Designing a nanobody against a FIMAH domain-containing protein

The target is a FIMAH domain-containing protein from Acrocarpospora corrugata, possibly just one domain of it. The site is a largely helical surface that mixes nonpolar and charged side chains.

Target sequence: MQTVQTVKFSLWTSTDEISALIDRFKAERKLTPAAAVKLQVRSARVMVSEDKGRERDKKKIVKKLERFVEAVNDPKIVSDAQIKATLLRDANALIVENGGTPEN

Starting nanobody: DVQLQASGGGSVQAGGSLRLSCVASQNIFSINVVGWYRQVPGSQRERVALILDDETKYAGSVEGRFTISRDNAKNSIYLQMNNLKPEDSAVYYCRAFLLEDYWGQGTQVTVSS

Modelled complex:
Amino acid sequence: MQTVQTVKFSLWTSTDEISALIDRFKAERKLTPAAAVKLQVRSARVMVSEDKGRERDKKKIVKKLERFVEAVNDPKIVSDAQIKATLLRDANALIVENGGTPEN
Amino acid sequence: DVQLQASGGGSVQAGGSLRLSCVASQNIFSINVVGWYRQVPGSQRERVALILDDETKYAGSVEGRFTISRDNAKNSIYLQMNNLKPEDSAVYYCRAFLLEDYWGQGTQVTVSS
């Protein structure tokens, strides 16, 4: 059995990075203002999640992250493939950290 | 054009209380993520409290002592700060973000021993 050291990132730090990416893509006009709002709301629900390390907290956080991934995977919201890959990379990292299964 | 006005700061002895207010010039708090941040000179702004819908989250250093709330009828959010400590001394800023990123001008809180 392989022992893996886990590096845990705070939800605030990680969702700050996601929020900054969404704002940058909006400023570059690669996301419409409406699309950016949809992504920011779903990211903010992760950001404001209770996280006391309990398994139920992790399940709720993963569920909220999956809703964010649903929006990223919607071509009406995110049409640029590189933007999609960037946002999925960050969201999937958080999903894995909270015990979920990443999606493409 | 949206303006956020923060107020309610002041000087207080350790163990005291203050209530900060932030008033928006338009109805933006009902549909946005809103919060309070603070900054000590020479440091970056740090997040203190957020509210979205009915959920709130606090920095660990203030949890149990600070309460964020929202009054949509008055276009206002508040931060009730109890059991204040000298390390809570900072300029406090309100923020609302979803459509655009809006910041208030800040209000100084000074807690003396």

The structures here are computed, so every effect on binding is a prediction rather than a measurement. Numbering runs sequentially along each chain, without an antibody scheme.

At the start, the binder's Leu50, Leu52, Lys57 and Ala59, in CDR2, together cover target Trp12, Ala44, Arg45, Met47 and Val48. Binder Asp53 pairs with target Arg45 and framework Arg47 with target Asp16, while Leu98 in CDR3 rests on target Gln40 and Val41. Each mutant is made from the best design so far and compared with it, and only replacements that improve on it are kept.

1. What happens with Leu50→Lys, in the binder's CDR2? Prediction: a large loss of binding. Leucine lies against target Met47 and Val48, whereas the lysine mutant cannot be placed reliably on the target at all. A likely reason is the cost of burying a charge among nonpolar side chains, which cannot replace the water it gives up.

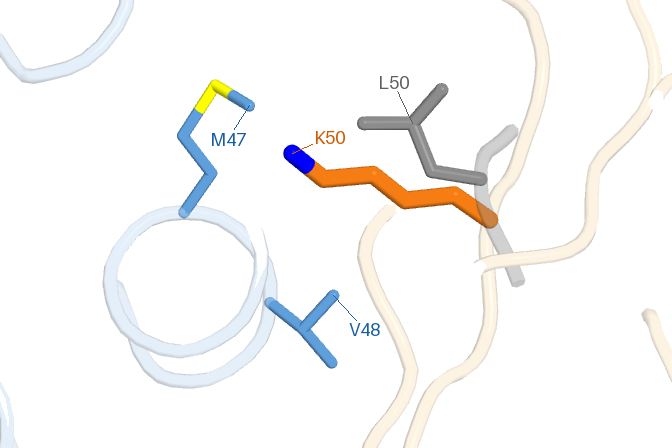
Leu50→Lys beside target Met47 and Val48, with the old side chain in gray, the new one in orange and target residues in blue. Here and below, any dashes link polar atoms that lie close in one sampled model; the text goes by what most predictions agree on, which may be fewer bonds.

2. How does the binder respond to Asp101→Ser in CDR3? Prediction: computed binding is about unchanged. Aspartate sits near the like charge of target Asp23, and serine makes a hydrogen bond to it instead. Binder Tyr37 also reaches target Asp16, and binder Arg47 meets target Met47. These contacts look favorable, so they do not explain the flat result. Asp101 stays.

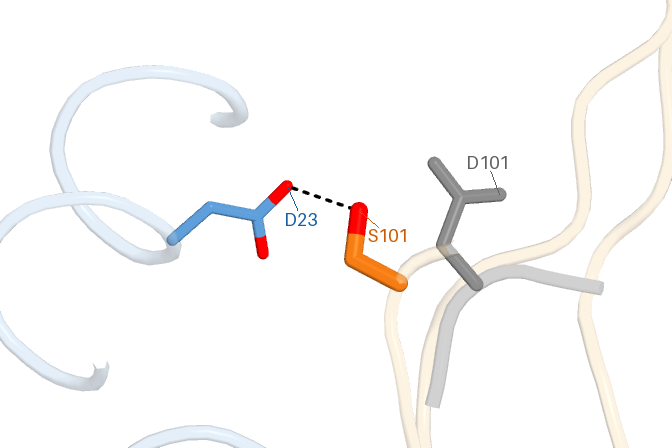
Asp101→Ser next to target Asp23.

3. What about Leu50→Val in CDR2? Prediction: no real change in binding. The shorter valine only grazes target Trp12, Met47 and Val48, while binder Glu55 comes to lie against Val48. The position seems to tolerate looser contact when its side chain remains nonpolar. With nothing gained, leucine is retained.

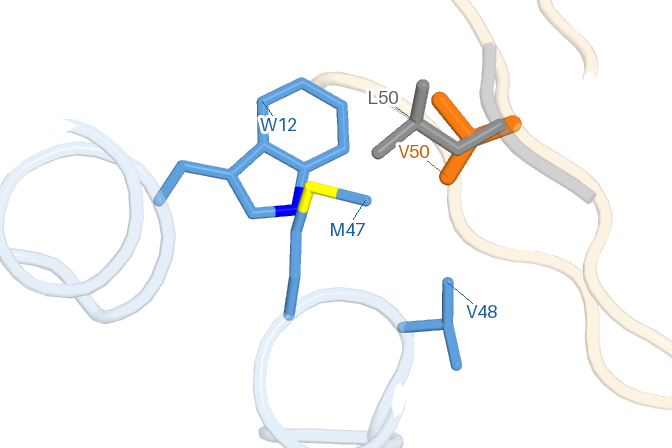
Leu50→Val with target Trp12, Met47 and Val48.

4. What does Thr56→His do in CDR2? Prediction: it is expected to help. Threonine only brushes target Val48, and histidine has no lasting target contact, but binder Val33 in CDR1 now rests on target Val41. The benefit may be indirect, perhaps through the way the loops sit. His56 is carried forward in the best design so far.

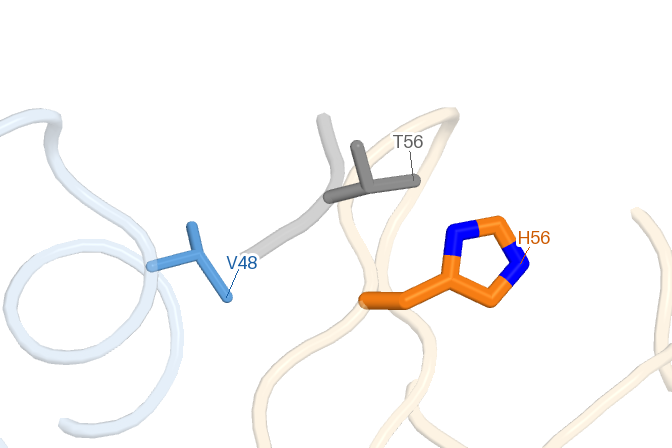
Thr56→His shown with target Val48.

5. What if the charge in CDR3 is reversed by Asp101→Arg? Prediction: computed binding goes down sharply. In the best design so far, Asp101 is still near target Asp23 but also forms a salt bridge with target Lys26. Arginine instead pairs with Asp23 and hydrogen-bonds to target Ser19. The binder shifts and picks up some contacts, but its Val33 leaves target Val41 and Ala44, and its Arg47 loses a hydrogen bond to target Thr15. The new salt bridge apparently cannot pay for the rearrangement.

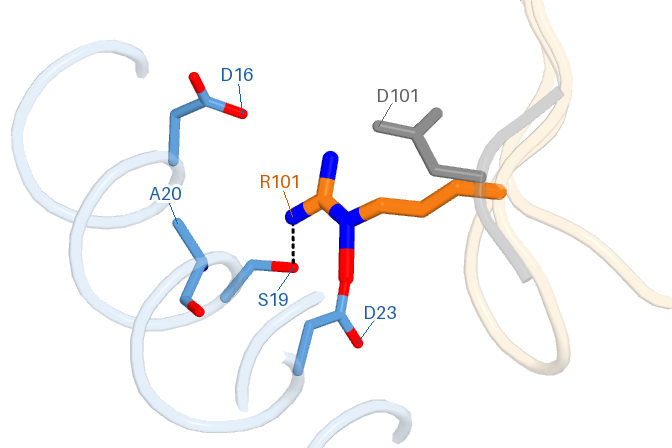
Asp101→Arg with target Asp16, Ser19, Ala20 and Asp23, the old binder laid onto the new pose.

6. How does Ala59→Trp in CDR2 fare? Prediction: this mutant is expected to be a weaker binder. Alanine's methyl group sits against target Trp12, whereas tryptophan lies against target Asp51 in a shifted complex. Despite new contacts elsewhere, binder Val33 loses target Val41 and Ala44, and binder Arg47 loses its hydrogen bond to the Trp12 backbone. The large ring probably does not fit where alanine does.

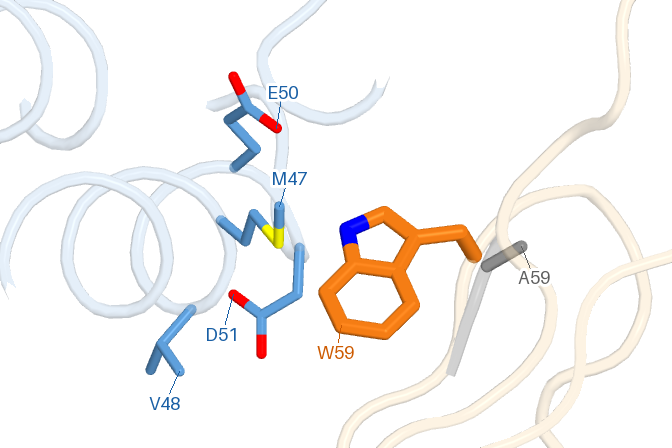
Ala59→Trp with target Met47, Val48, Glu50 and Asp51, the old binder superimposed on the new pose.

7. What follows from Val33→Phe in CDR1? Prediction: a gain in binding. Valine touches target Val41 and Ala44, and phenylalanine keeps both while reaching Gln40 too. Binder Leu50 also gains target Trp12, and binder Glu100 gains target Pro33. A broad nonpolar ring plausibly covers this helix better, since the small Ala44 leaves room above it. Phe33 joins His56 in the best design so far.

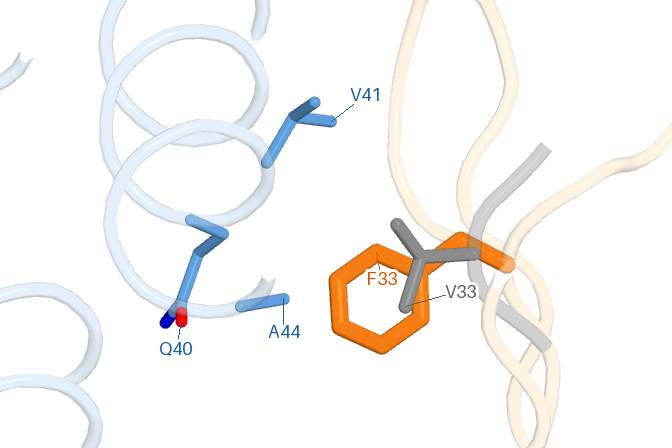
Val33→Phe with target Gln40, Val41 and Ala44.

8. With His56 and Phe33 in place, what does Asp101→Ser do? Prediction: it is expected to hurt badly. Serine again hydrogen-bonds to target Asp23, but this time a salt bridge to target Lys26 is given up. The binder shifts, and although some contacts form, its Arg47 comes off target Trp12 and its Phe33 off target Gln40. A replacement that was neutral earlier is now costly, probably because aspartate has since acquired a partner.

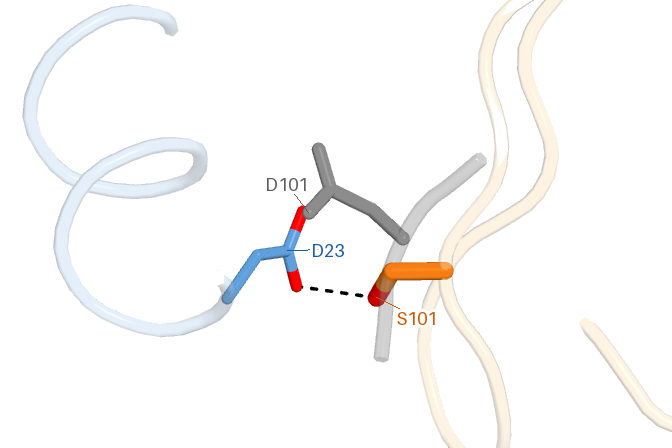
Asp101→Ser near target Asp23, with the old binder overlaid on the new pose.

9. Where does Leu99→Phe in CDR3 lead? Prediction: to a large loss of binding. Leucine skims target Pro33, Ala34 and Val37, and phenylalanine skims only Val37. Neighboring binder Glu100 also loses its contact with Pro33. The larger ring finds no extra surface to cover, though such small contact changes hardly explain the size of the loss.

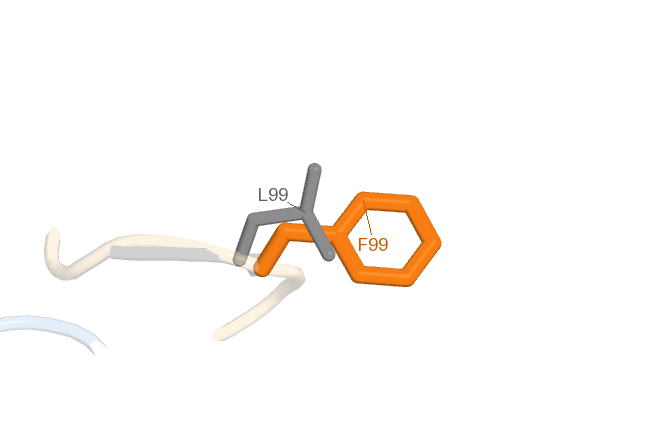
Leu99→Phe, with no target residue near enough to be drawn.

10. What is the effect of Leu52→Val in CDR2? Prediction: computed binding goes down. Leucine spans target Ala44, Arg45 and Val48, while valine keeps Ala44 and Val48 but misses Arg45. Binder Glu100 again loses target Pro33. Leucine's extra reach may matter because the hydrocarbon stem of an arginine is itself a useful surface for nonpolar contact.

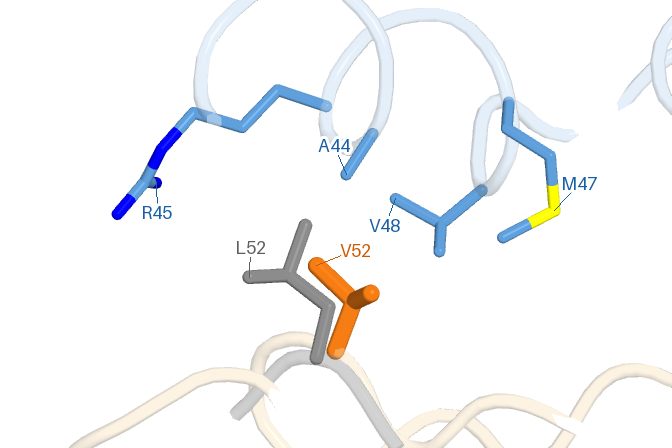
Leu52→Val among target Ala44, Arg45, Met47 and Val48.

11. And Asp53→Val, next door in CDR2? Prediction: a much weaker binder is expected. Aspartate forms a salt bridge with target Arg45. Valine has no consistent contact with the target, and the nanobody docks in a different arrangement. This suggests that the charge pair helps set the binder's orientation, which a nonpolar side chain of similar size cannot do here.

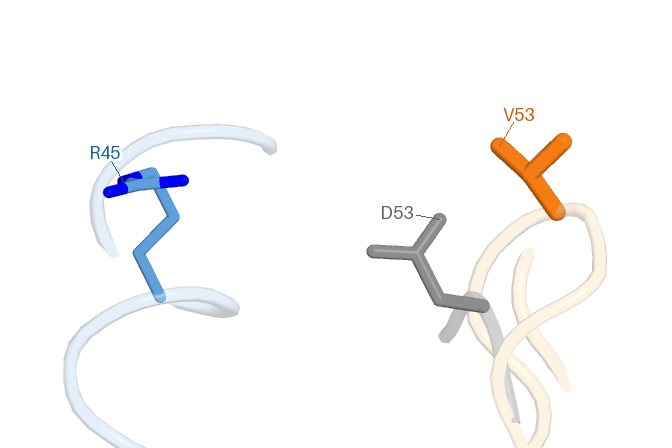
Asp53→Val beside target Arg45.

12. What comes of Arg95→Asp in CDR3? Prediction: a severe loss of binding. Arginine forms a salt bridge with target Asp23, and with aspartate there is no dependable model of the complex. The likely cause is that an attraction has become a repulsion between two carboxylates.

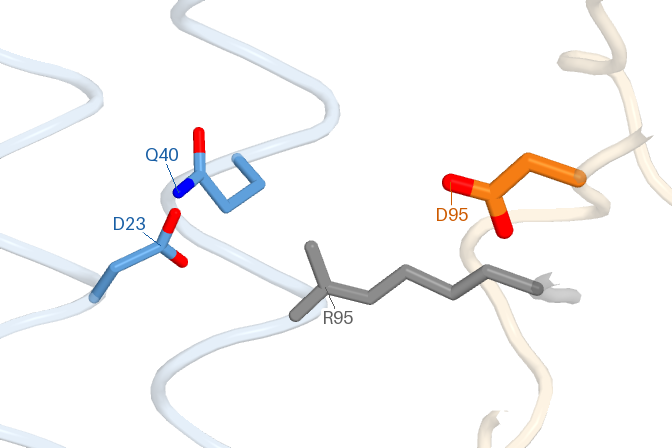
Arg95→Asp with target Asp23 and Gln40.

13. How does CDR2 take Leu52→Tyr? Prediction: the replacement is expected to hurt. Tyrosine keeps leucine's contacts with target Ala44, Arg45 and Val48 and adds Val41, but binder Asp53 loses its salbridge to Arg45. The added surface seems to cost a neighbor its more valuable interaction. Leucine thus outperforms both a smaller and a larger side chain.

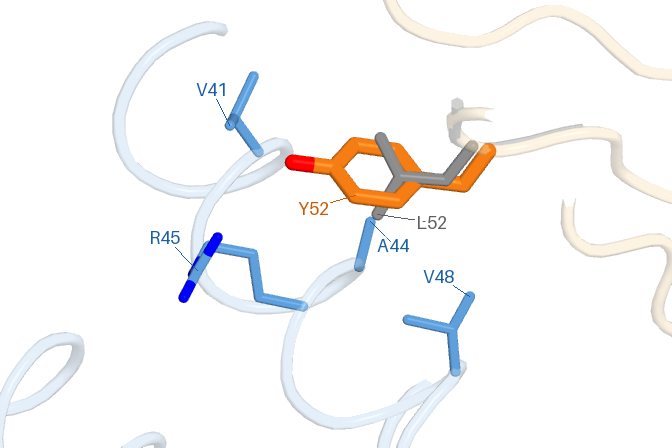
Leu52→Tyr with target Val41, Ala44, Arg45 and Val48.

14. What should we expect from Ala59→Leu in CDR2? Prediction: computed binding falls steeply. Leucine touches target Trp12 as alanine does, and elsewhere binder Phe33 loses target Gln40. The contacts alone do not account for so large a drop. Crowding against Trp12 is one possibility, consistent with the tryptophan mutant at this position.

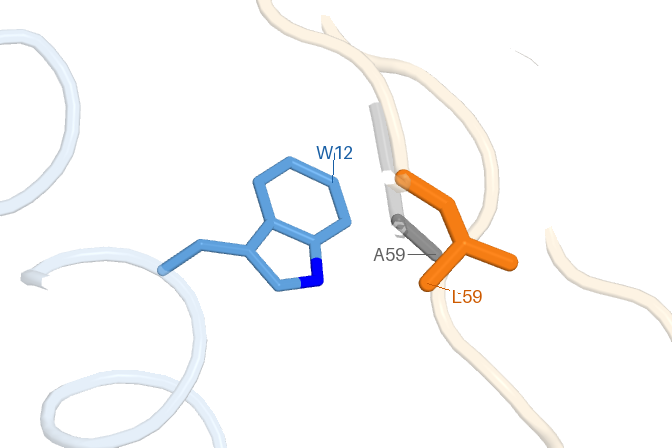
Ala59→Leu next to target Trp12.

15. What does adding a hydroxyl, by Phe33→Tyr, do in CDR1? Prediction: a loss of binding. Phenylalanine covers target Gln40, Val41 and Ala44, but tyrosine retains only Ala44. A hydroxyl needs water or a hydrogen-bond partner, and accommodating it may pull the ring away from the helix.

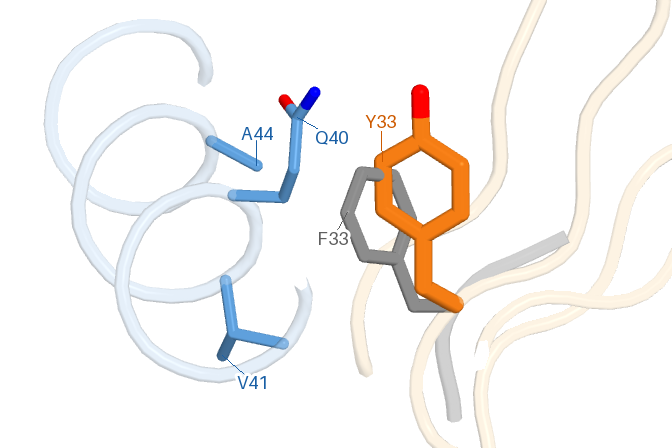
Phe33→Tyr alongside target Gln40, Val41 and Ala44.

16. How about Ala59→Ile in CDR2? Prediction: the mutant is expected to bind more weakly. Alanine's contact with target Trp12 gives way to a glancing touch on target Asp51, and the binder adopts a different pose. Tryptophan, leucine and isoleucine all fall short of alanine, which points to limited space here.

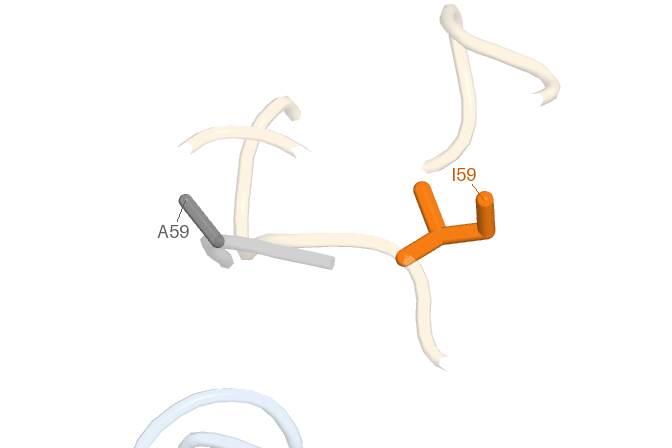
Ala59→Ile with the old binder laid onto the new pose and no target residue close enough to show.

17. What does Leu50→Asp bring to CDR2? Prediction: computed binding goes far down. Leucine at this stage lies against target Trp12 and Met47, while aspartate scarcely reaches Trp12. The binder shifts, its Leu52 and Glu55 leave target Val48, and its Phe33 leaves target Gln40. Since both charges fare badly and valine is tolerated, this position appears to need nonpolar character.

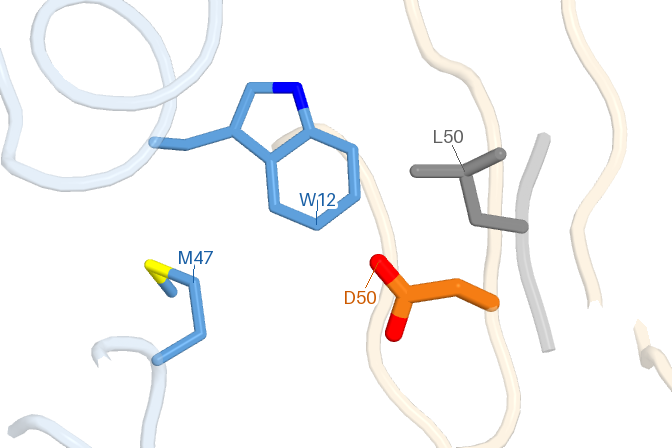
Leu50→Asp with target Trp12 and Met47.

18. What happens with Leu99→Asp in CDR3? Prediction: a stronger binder is expected. Leucine lightly touches target Pro33, Ala34 and Val37, and aspartate just brushes Val37. Elsewhere, binder Phe33 trades target Gln40 for target Arg45, and binder Gln44 meets target Ala20. Binder Arg47 swaps its salt bridge to target Asp16 for a backbone hydrogen bond, and binder Leu50 loses target Met47. These mixed changes offer no clear explanation, although aspartate may suit a position at the watery edge of the interface. Asp99 is kept.

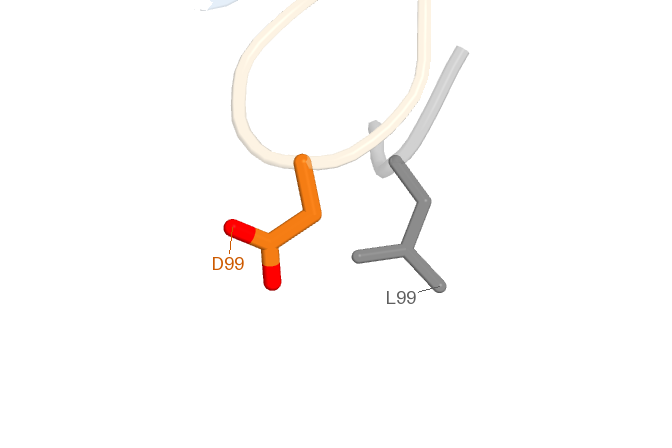
Leu99→Asp, with no target residue within drawing distance.

The best design overall carries Val33→Phe, Thr56→His and Leu99→Asp. It is predicted to bind far better than the starting nanobody, and its interface is modelled with confidence.

Final nanobody: DVQLQASGGGSVQAGGSLRLSCVASQNIFSINFVGWYRQVPGSQRERVALILDDEHKYAGSVEGRFTISRDNAKNSIYLQMNNLKPEDSAVYYCRAFLDEDYWGQGTQVTVSS

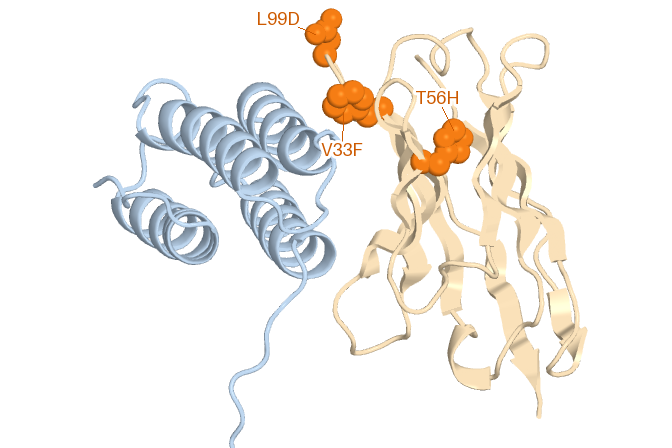
The whole final complex, with the target in pale blue, the binder in pale orange, and the replaced side chains Phe33, His56 and Asp99 as orange spheres.

So what does this target want from a binder? The predictions favor well-fitted nonpolar side chains along the target helix from Gln40 to Val48, supplied by binder Phe33, Leu52, Phe97 and Leu98. Phenylalanine is preferred to valine or tyrosine at 33, as is leucine at 52. Target Trp12 is surrounded by binder Arg47, Leu50, Lys57 and Ala59, where position 50 does best nonpolar and 59 small.

Around this core, the predictions favor complementary charges: binder Arg95 and framework Arg45 facing target Asp23, and binder Asp101 facing target Lys26. They also favor keeping binder Asp53, although its earlier salt bridge is not among the final contacts. His56 and Asp99 are favored despite having little direct contact with the target.

The changes to avoid, by these predictions, are a charge at binder position 50, extra bulk at 59, phenylalanine at 99, and giving up an established salt bridge at 53, 95 or 101, even when the replacement offers an attractive contact of its own.